Reading mutations at a nanobody interface with a SWIM-type protein

The target is a SWIM-type domain-containing protein from Saccharolobus, possibly one domain of it: MEDYRIQIKARKAVKEKRYINIRSSDGIFSIFIYLGKSQDYIVTSNACTCPSYLFNVILKKKHKYCYHIIGLKYALTAEQITRIMLPINEIRDILIDIYAYGKSLKLRKLMSRKENDFE

The starting binder is a nanobody: QVQLQESGGGLVQAGGSLRLSCAASGHTFSLYLFGWFRQAPGKEREFVGAIIWSGGSTSYADSVKDRFTISRDNAKNTVYLEMNNLKPEDTAVYYCAALPLFAILLRILLAYAYWGQGTQVTVSS

Backbone model:
């Protein structure tokens, strides 16, 4: 039952285009970001900076994954990842803001502009 | 290169309140998840609550929910545990712990966790 809810959330996240792959201009560095409604999370195939992962997987050991991790796996398979390329110093600024404030306004501005360009 | 320093423990009567502090020094920008744990004599260390440094999300063990509150002070690099309506079963040594972001992302959490020395809380009936 809970697995179905997590899978539904994960597939919805993919459908809403919440997975961003940020790559450095030199092609060496790559990272995935989950673009949440008010918070951004660094996500890998095995880890996430979100409260569900940290509290329920790491600290309380109640779950194996959060839906952000499961959705990344779906997004990779379905090729539903928005890819952007940035100089490494801009990637560093985005990550510092996510670390310090929980979200990057720079990233959100970039994603809002990109959506407008498609429309 | 991170040190955690706990304070604020002591003796208090049941129903009373205490506030514990955990001051972080060193390379504190690497720290991401702060947790409070406690250990009573002859028992295993147990989770009390935690706070994510960025955004301030918190989570608590069921036994302390609605009585304990975790907060932070950015200017002092300090995390607090406010304990209200204390009970004799809350008697324990309370520990602060912190996890850096890289340990979370690499899943090497316990090997790189920083721990304070602990502070005693004793609740008399």
């Amino acid at each position: 039952m809970e697995d179905y809810r997590i899978q539904i959330k994960a597939r919805k996240a993919v459908k809403e285009k919440r997975y961003i792959n940020i790559r450095s201009s030199d092609g060496i560095f790559s990272i995935f970001i989950y673009l949440g409604k008010s918070q951004d999370y660094i996500v890998t195939s095995n880890a996430c900076t979100c409260p569900s992962y940290l509290f329920n997987v790491i600290l309380k050991k109640k779950h194996k994954y959060c839906y952000h991790i499961i959705g990344l796996k779906y997004a990779l398979t379905a090729e539903q990842i928005t890819r952007i390329m940035l100089p490494i110093n801009e990637i560093r600024d985005i990550l510092i803001d996510i670390y310090a404030y929980g979200k990057s306004l720079k990233l959100r501005k970039l994603m809002s502009r990109k959506e407008n360009d498609f429309e | 290169q991170v040190q955690l320093q706990e304070s604020g423990g002591g003796l208090v009567q049941a129903g009373g309140s205490l506030r514990l502090s955990c001051a972080a020094s060193g390379h504190t920008f690497s720290l991401y998840l702060f947790g409070w744990f406690r250990q009573a004599p002859g028992k295993e260390r147990e989770f009390v609550g935690a706070i994510i440094w960025s955004g301030g999300s918190t989570s608590y063990a069921d036994s302390v929910k609605d009585r304990f509150t975790i907060s932070r002070d950015n200017a002092k690099n300090t995390v607090y545990l406010e304990m209200n309506n204390l009970k004799p079963e809350d008697t324990a040594v309370y520990y602060c712990a912190a996890l850096p972001l890289f340990a979370i992302l690499l899943r090497i959490l316990l090997a790189y966790a920083y721990w304070g020395q602990g502070t005693q809380v004793t609740v008399s009936s």

The target site centers on a helical, largely hydrophobic patch of Pro51, Tyr53, Leu54, Phe55, Ile58 and Leu59, followed by Lys60 and Lys61. Ile42, Thr49 and the stretch from Ile98 to Gly102 also contribute. Numbering is sequential along each chain, with no antibody scheme applied.

Nothing here was measured: every structure and outcome is a computed prediction. Each candidate carries mutations in the binder and is compared with the template, the best design so far.

Binder Ile52, in CDR2, packs against target Pro51, Leu54 and Phe55, while Ile104, in CDR3, meets Leu54. Do p.Ile52Lys and p.Ile104Trp impair binding? Yes, predicted binding is severely impaired, and no reliable pose emerges. A charge among hydrophobic side chains or an oversized ring could each be responsible. The starting design remains the template.

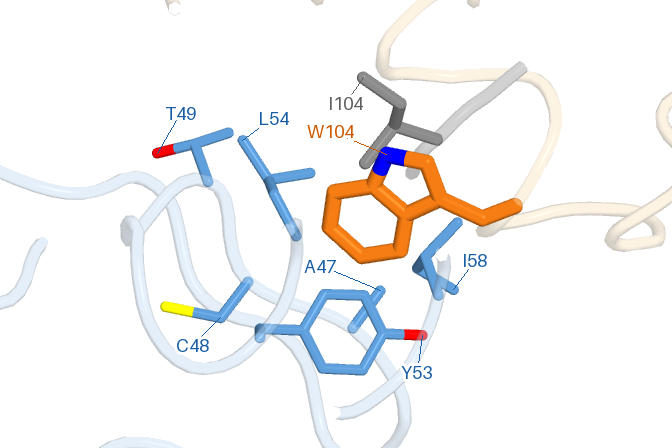
The p.Ile104Trp mutation, overlaid on the template's pose near target Tyr53, Leu54 and Ile58, with the old side chain gray, the new one orange and target residues blue. These views use one predicted model apiece and draw its polar contacts as dashes; the discussion ignores those that don't recur across predictions.

In CDR1, binder Phe29 rests on target Tyr99 and hydrogen-bonds to it through the backbone. Binder Arg107 hydrogen-bonds to target Tyr53 and the Asn46 backbone. Do p.Phe29Leu and p.Arg107Gly improve binding, or are they a liability? They are a major predicted liability and are dropped. With no trustworthy pose, neither mutation can be singled out.

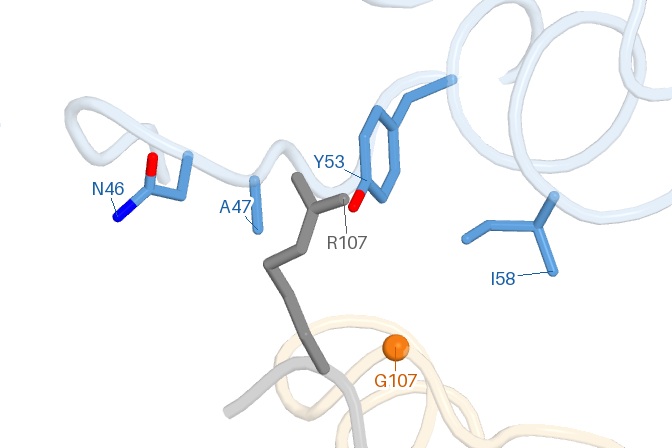
The p.Arg107Gly mutation beside target Asn46 and Tyr53.

Consider p.Ile52Val, at the contact with target Pro51, Leu54 and Phe55, together with p.Gly55Asn, where the binder makes no steady contact. Do they raise, lower or preserve binding? They lower it sharply in the prediction, leaving the pose uncertain and the template unchanged. Valine may underfill the patch, or the loop may need glycine's flexibility.

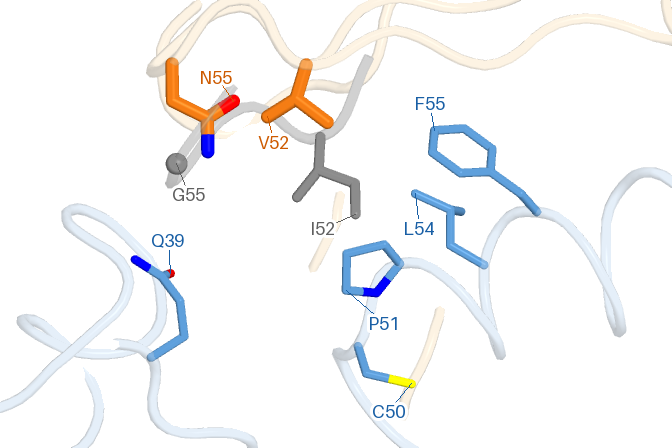
The p.Ile52Val and p.Gly55Asn mutations near target Pro51, Leu54 and Phe55.

Binder Leu31 makes a backbone hydrogen bond to target Tyr99. Binder Tyr32 packs against Thr49, Leu54 and Tyr99 and hydrogen-bonds to the Thr49 backbone. If p.Leu31Pro and p.Tyr32Asp were the only differences from the template, would binding remain the same? No, it is predicted to fall steeply, and both are discarded. No dependable pose forms, perhaps because proline constrains the loop and aspartate brings charge to a hydrophobic surface.

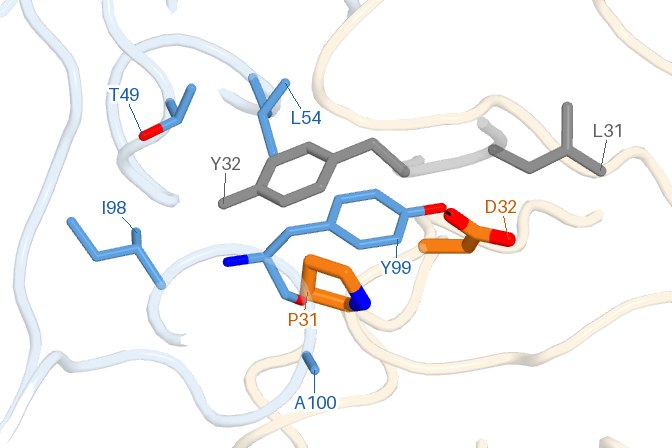
The p.Leu31Pro and p.Tyr32Asp mutations near target Thr49, Leu54 and Tyr99.

Binder Leu33 lies against target Leu54 and Leu59, and Leu31 has its backbone bond to Tyr99. Do p.Leu31Ile and p.Leu33Tyr improve complementarity? No, modelled binding worsens, so the template stays. Ile31 only grazes Tyr99, and Tyr33 keeps Leu54 but loses Leu59. Binder Tyr32 and Ile104 also lose Leu54, and Ser57 loses Phe55, suggesting that the larger ring may wedge the surfaces apart.

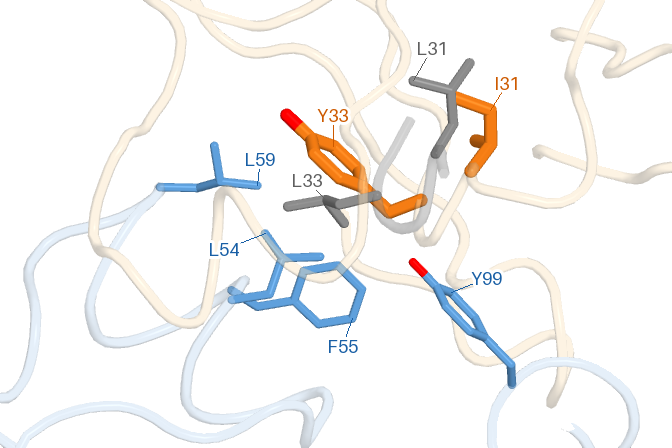
The p.Leu31Ile and p.Leu33Tyr mutations near target Leu54, Leu59 and Tyr99.

Binder Ser30 and Leu31 both make backbone bonds to target Tyr99, and Arg107 reaches Asn46 and Tyr53. Do p.Ser30Leu, p.Leu31Asn and p.Arg107Ser impair binding? Yes, expected binding is badly impaired, and none is kept. A disturbed CDR1 is plausible, but without a credible pose the cause stays open.

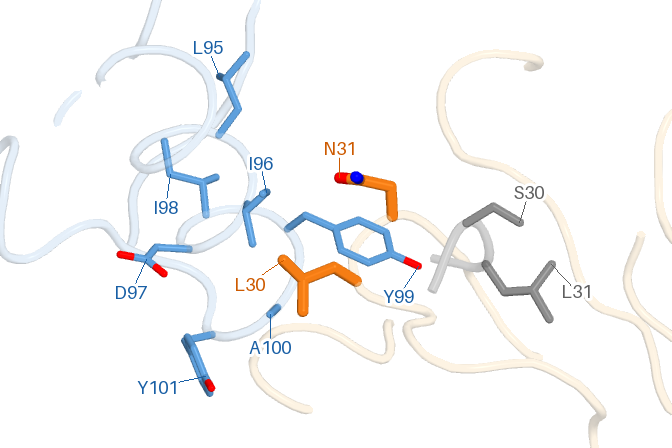
The p.Ser30Leu and p.Leu31Asn mutations, overlaid on the template's pose near target Ile98, Tyr99 and Ala100.

Binder Phe29 sits on target Tyr99, Leu101 on Thr49, and Leu105 on Ile42 and Thr49. Do p.Phe29His, p.Leu101Ser and p.Leu105Gln improve binding, or are they a liability? They are a serious computed liability and are set aside. The binder finds no settled pose, probably because several hydrophobic contacts turn polar at once.

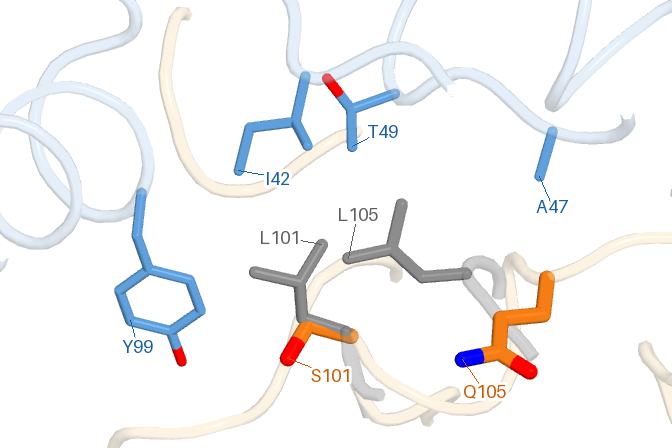
The p.Leu101Ser and p.Leu105Gln mutations, overlaid on the template's pose near target Ile42 and Thr49.

Consider p.Arg107Gly, which removes the side chain bonded to target Asn46 and Tyr53, with p.Leu110Glu, at a position lacking steady contact. Do they raise, lower or preserve binding? They raise predicted binding, and this candidate becomes the template. Neither new residue holds the target steadily, but binder Ile104 gains Ile58, so CDR3 may seat more closely. Arginine's bonds appear dispensable here, casting suspicion on p.Phe29Leu in the earlier pairing.

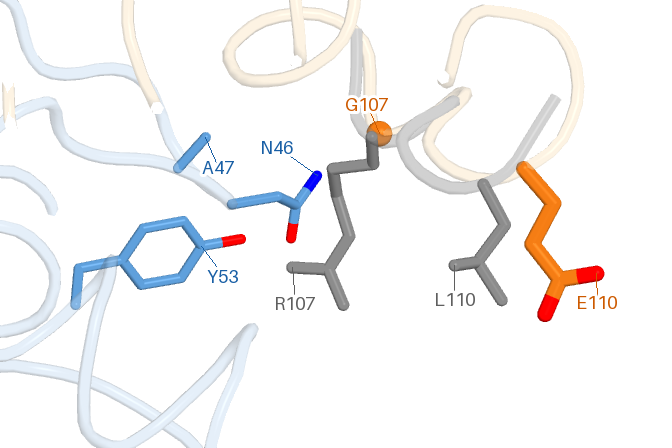
The p.Arg107Gly and p.Leu110Glu mutations, with target Asn46, Ala47 and Tyr53.

Binder Ser30 now only brushes target Tyr99, while Tyr32 still engages Thr49, Leu54 and Tyr99. If p.Ser30Tyr and p.Tyr32Thr were the only differences, would binding remain the same? Yes, it is predicted to stay about the same, and the template is retained. Thr32 scarcely reaches Leu54 and Tyr99, but Tyr30 makes a backbone bond to Tyr99, which may offset the loss.

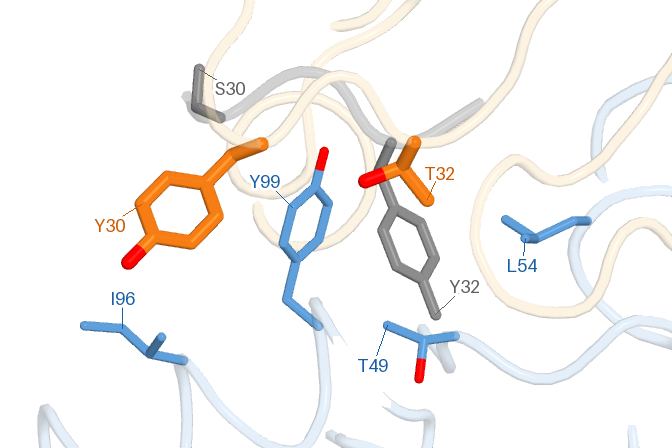
The p.Ser30Tyr and p.Tyr32Thr mutations near target Thr49, Leu54 and Tyr99.

Binder Tyr32 hydrogen-bonds to the target's Thr49 backbone, and Ile52 covers Pro51, Leu54 and Phe55. Do p.Tyr32Phe and p.Ile52Lys improve complementarity? No, predicted binding worsens greatly, no convincing pose remains, and both are dropped. Lysine is the likelier cause: it has now appeared in two collapses, whereas the Tyr32 bond was lost with little net cost in the previous candidate.

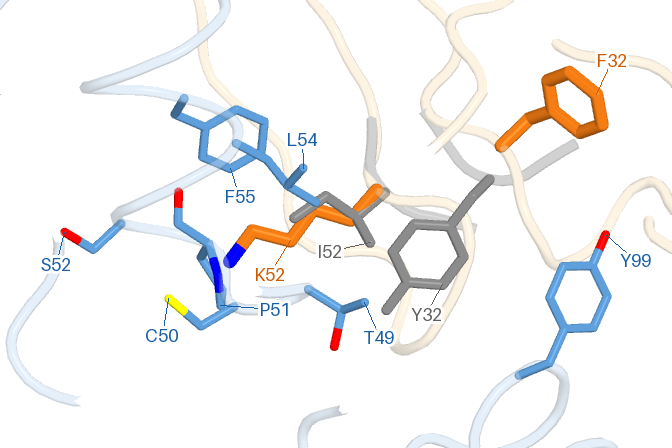
The p.Tyr32Phe and p.Ile52Lys mutations, overlaid on the template's pose near target Thr49, Pro51, Leu54 and Phe55.

Binder Phe29 has its backbone bond to target Tyr99, Ile52 sits on the hydrophobic patch, and Ser54 hydrogen-bonds to the backbones of Ile98 and Gly102. Do p.Phe29Trp, p.Ile52Leu and p.Ser54Leu impair binding? Yes, modelled binding is impaired, and the template stands. Trp29 and Leu52 keep their predecessors' contacts, while the binder's new Leu54 trades hydrogen bonds for packing against target Tyr99, Tyr101 and Gly102. That trade may be poor, though a subtler misfit at 29 or 52 is also possible.

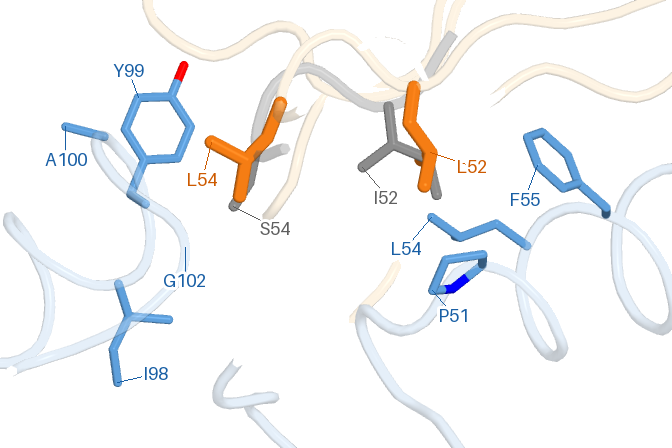
The p.Ile52Leu and p.Ser54Leu mutations near target Pro51, Phe55, Tyr99 and Gly102.

Binder Phe29 holds target Tyr99 through its backbone, and Ser30 touches it only lightly. Do p.Phe29Gly and p.Ser30Asn improve binding, or are they a liability? They improve predicted binding and enter the template. Gly29 keeps the backbone bond, and Asn30 remains marginal. The contacts do not explain the gain, although glycine may ease the loop's geometry.

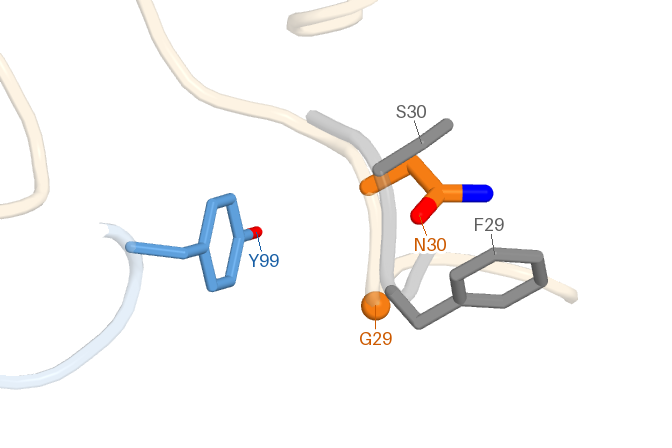
The p.Phe29Gly and p.Ser30Asn mutations beside target Tyr99.

Consider p.Ser54Arg, p.Leu99Phe and p.Leu109Ala. In this template, binder Ser54 bonds to the backbone of target Tyr99, binder Leu99 has no steady partner, and Leu109 meets Ile58. Do they raise, lower or preserve binding? They raise computed binding, and all three are carried forward. Arg54 lies along target Ala100, Tyr101 and Gly102, Phe99 reaches Leu59, and Ala109 keeps Ile58. Binder Leu33 gains Phe55 and Glu110 forms a salt bridge with Lys61, while Leu31 loses its bond to Tyr99. Broader packing and the charge pair probably outweigh the lost bonds, but no single mutation can take the credit.

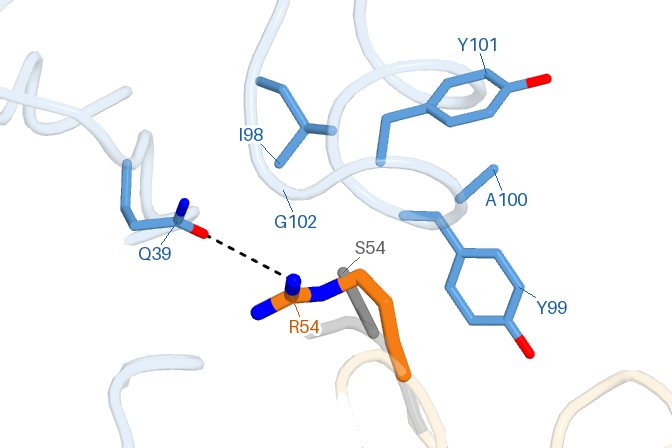
The p.Ser54Arg mutation beside target Ala100, Tyr101 and Gly102.

Binder Ile104 now packs against target Tyr53, Leu54 and Ile58, whereas Ala103 and Ile108 have no steady contacts. If p.Ala103Leu, p.Ile104Val and p.Ile108Leu were the only differences, would binding remain the same? No, it is expected to decrease, so they are not kept. Val104 has the same partners, the leucines gain none, and binder Tyr32 regains its bond to Thr49. The contacts offer no clear explanation.

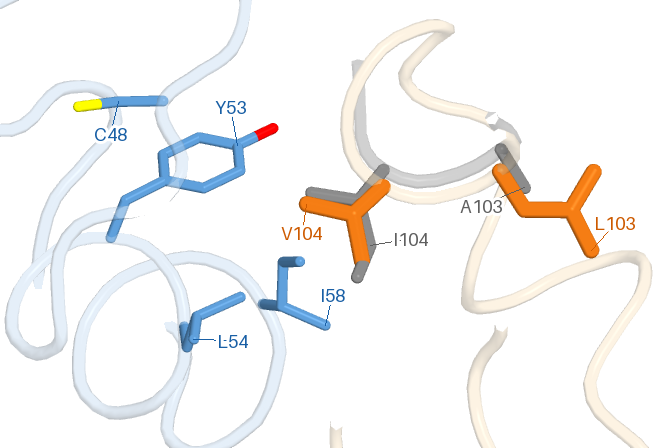
The p.Ala103Leu and p.Ile104Val mutations near target Tyr53, Leu54 and Ile58.

Binder Ala111 has no steady target contact, while Ile104 again meets Tyr53, Leu54 and Ile58. Do p.Ile104Val and p.Ala111Glu improve complementarity? No, predicted binding worsens and the template holds. Glu111 finds no partner, Val104 keeps its neighbors, and binder Tyr32 again bonds to Thr49. Two setbacks sharing valine suggest that its shorter side chain fills this spot less well.

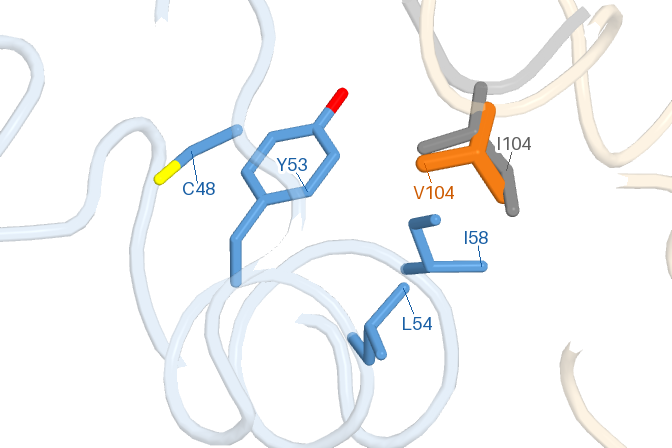
The p.Ile104Val mutation near target Tyr53, Leu54 and Ile58.

Binder Gly29 makes the backbone bond to target Tyr99, and Ile104 spans Tyr53, Leu54 and Ile58. Do p.Gly29Leu and p.Ile104Val impair binding? Yes, predicted binding is heavily impaired, and both are rejected. The pose shifts: Leu29 loses Tyr99, Val104 loses Tyr53, binder Tyr32 leaves Leu54 and Tyr99, and binder Phe47 leaves Leu59. New contacts from binder Leu31 to Tyr99 and Ala100, and from Ser57 to Pro51, apparently cannot compensate. Since valine was less damaging before, Leu29 probably adds to the harm.

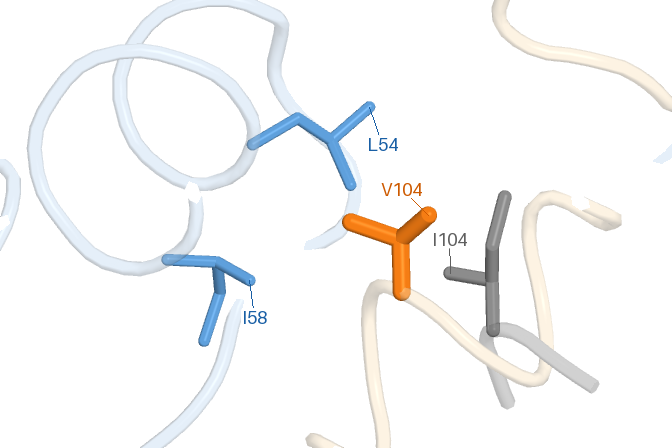
The p.Ile104Val mutation near target Leu54 and Ile58, with the old binder overlaid on the new pose.

The best design combines p.Phe29Gly, p.Ser30Asn, p.Ser54Arg, p.Leu99Phe, p.Arg107Gly, p.Leu109Ala and p.Leu110Glu. It has a confidently modelled interface and is predicted to bind far better than the start: QVQLQESGGGLVQAGGSLRLSCAASGHTGNLYLFGWFRQAPGKEREFVGAIIWRGGSTSYADSVKDRFTISRDNAKNTVYLEMNNLKPEDTAVYYCAAFPLFAILLGIAEAYAYWGQGTQVTVSS

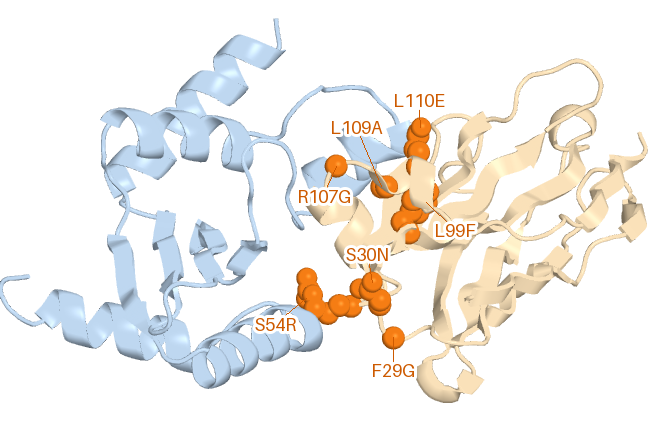
The final complex, with the target pale blue, the binder pale orange and side chains that differ from the start as orange spheres.

The predictions favor close hydrophobic cover of target Leu54, Phe55, Ile58 and Leu59. Binder Ile52, Ile104 and Leu33 supply much of it, supported by Tyr32, Phe47, Phe99 and Ala109, with Leu105 against target Ile42 and Thr49. Around this core, they favor a backbone bond from Gly29 to target Tyr99, a long arginine at 54 along target Ala100 to Gly102, hydrogen bonds from Ser59 and Tyr60 to target Lys60, and an acidic residue at 110 facing target Lys61.

They disfavor lysine at binder position 52, valine at 104 and leucine at 29 and, more tentatively, tyrosine at 33 or polar residues at 101 and 105. Every mutation was tested alongside others, so these preferences remain inferences.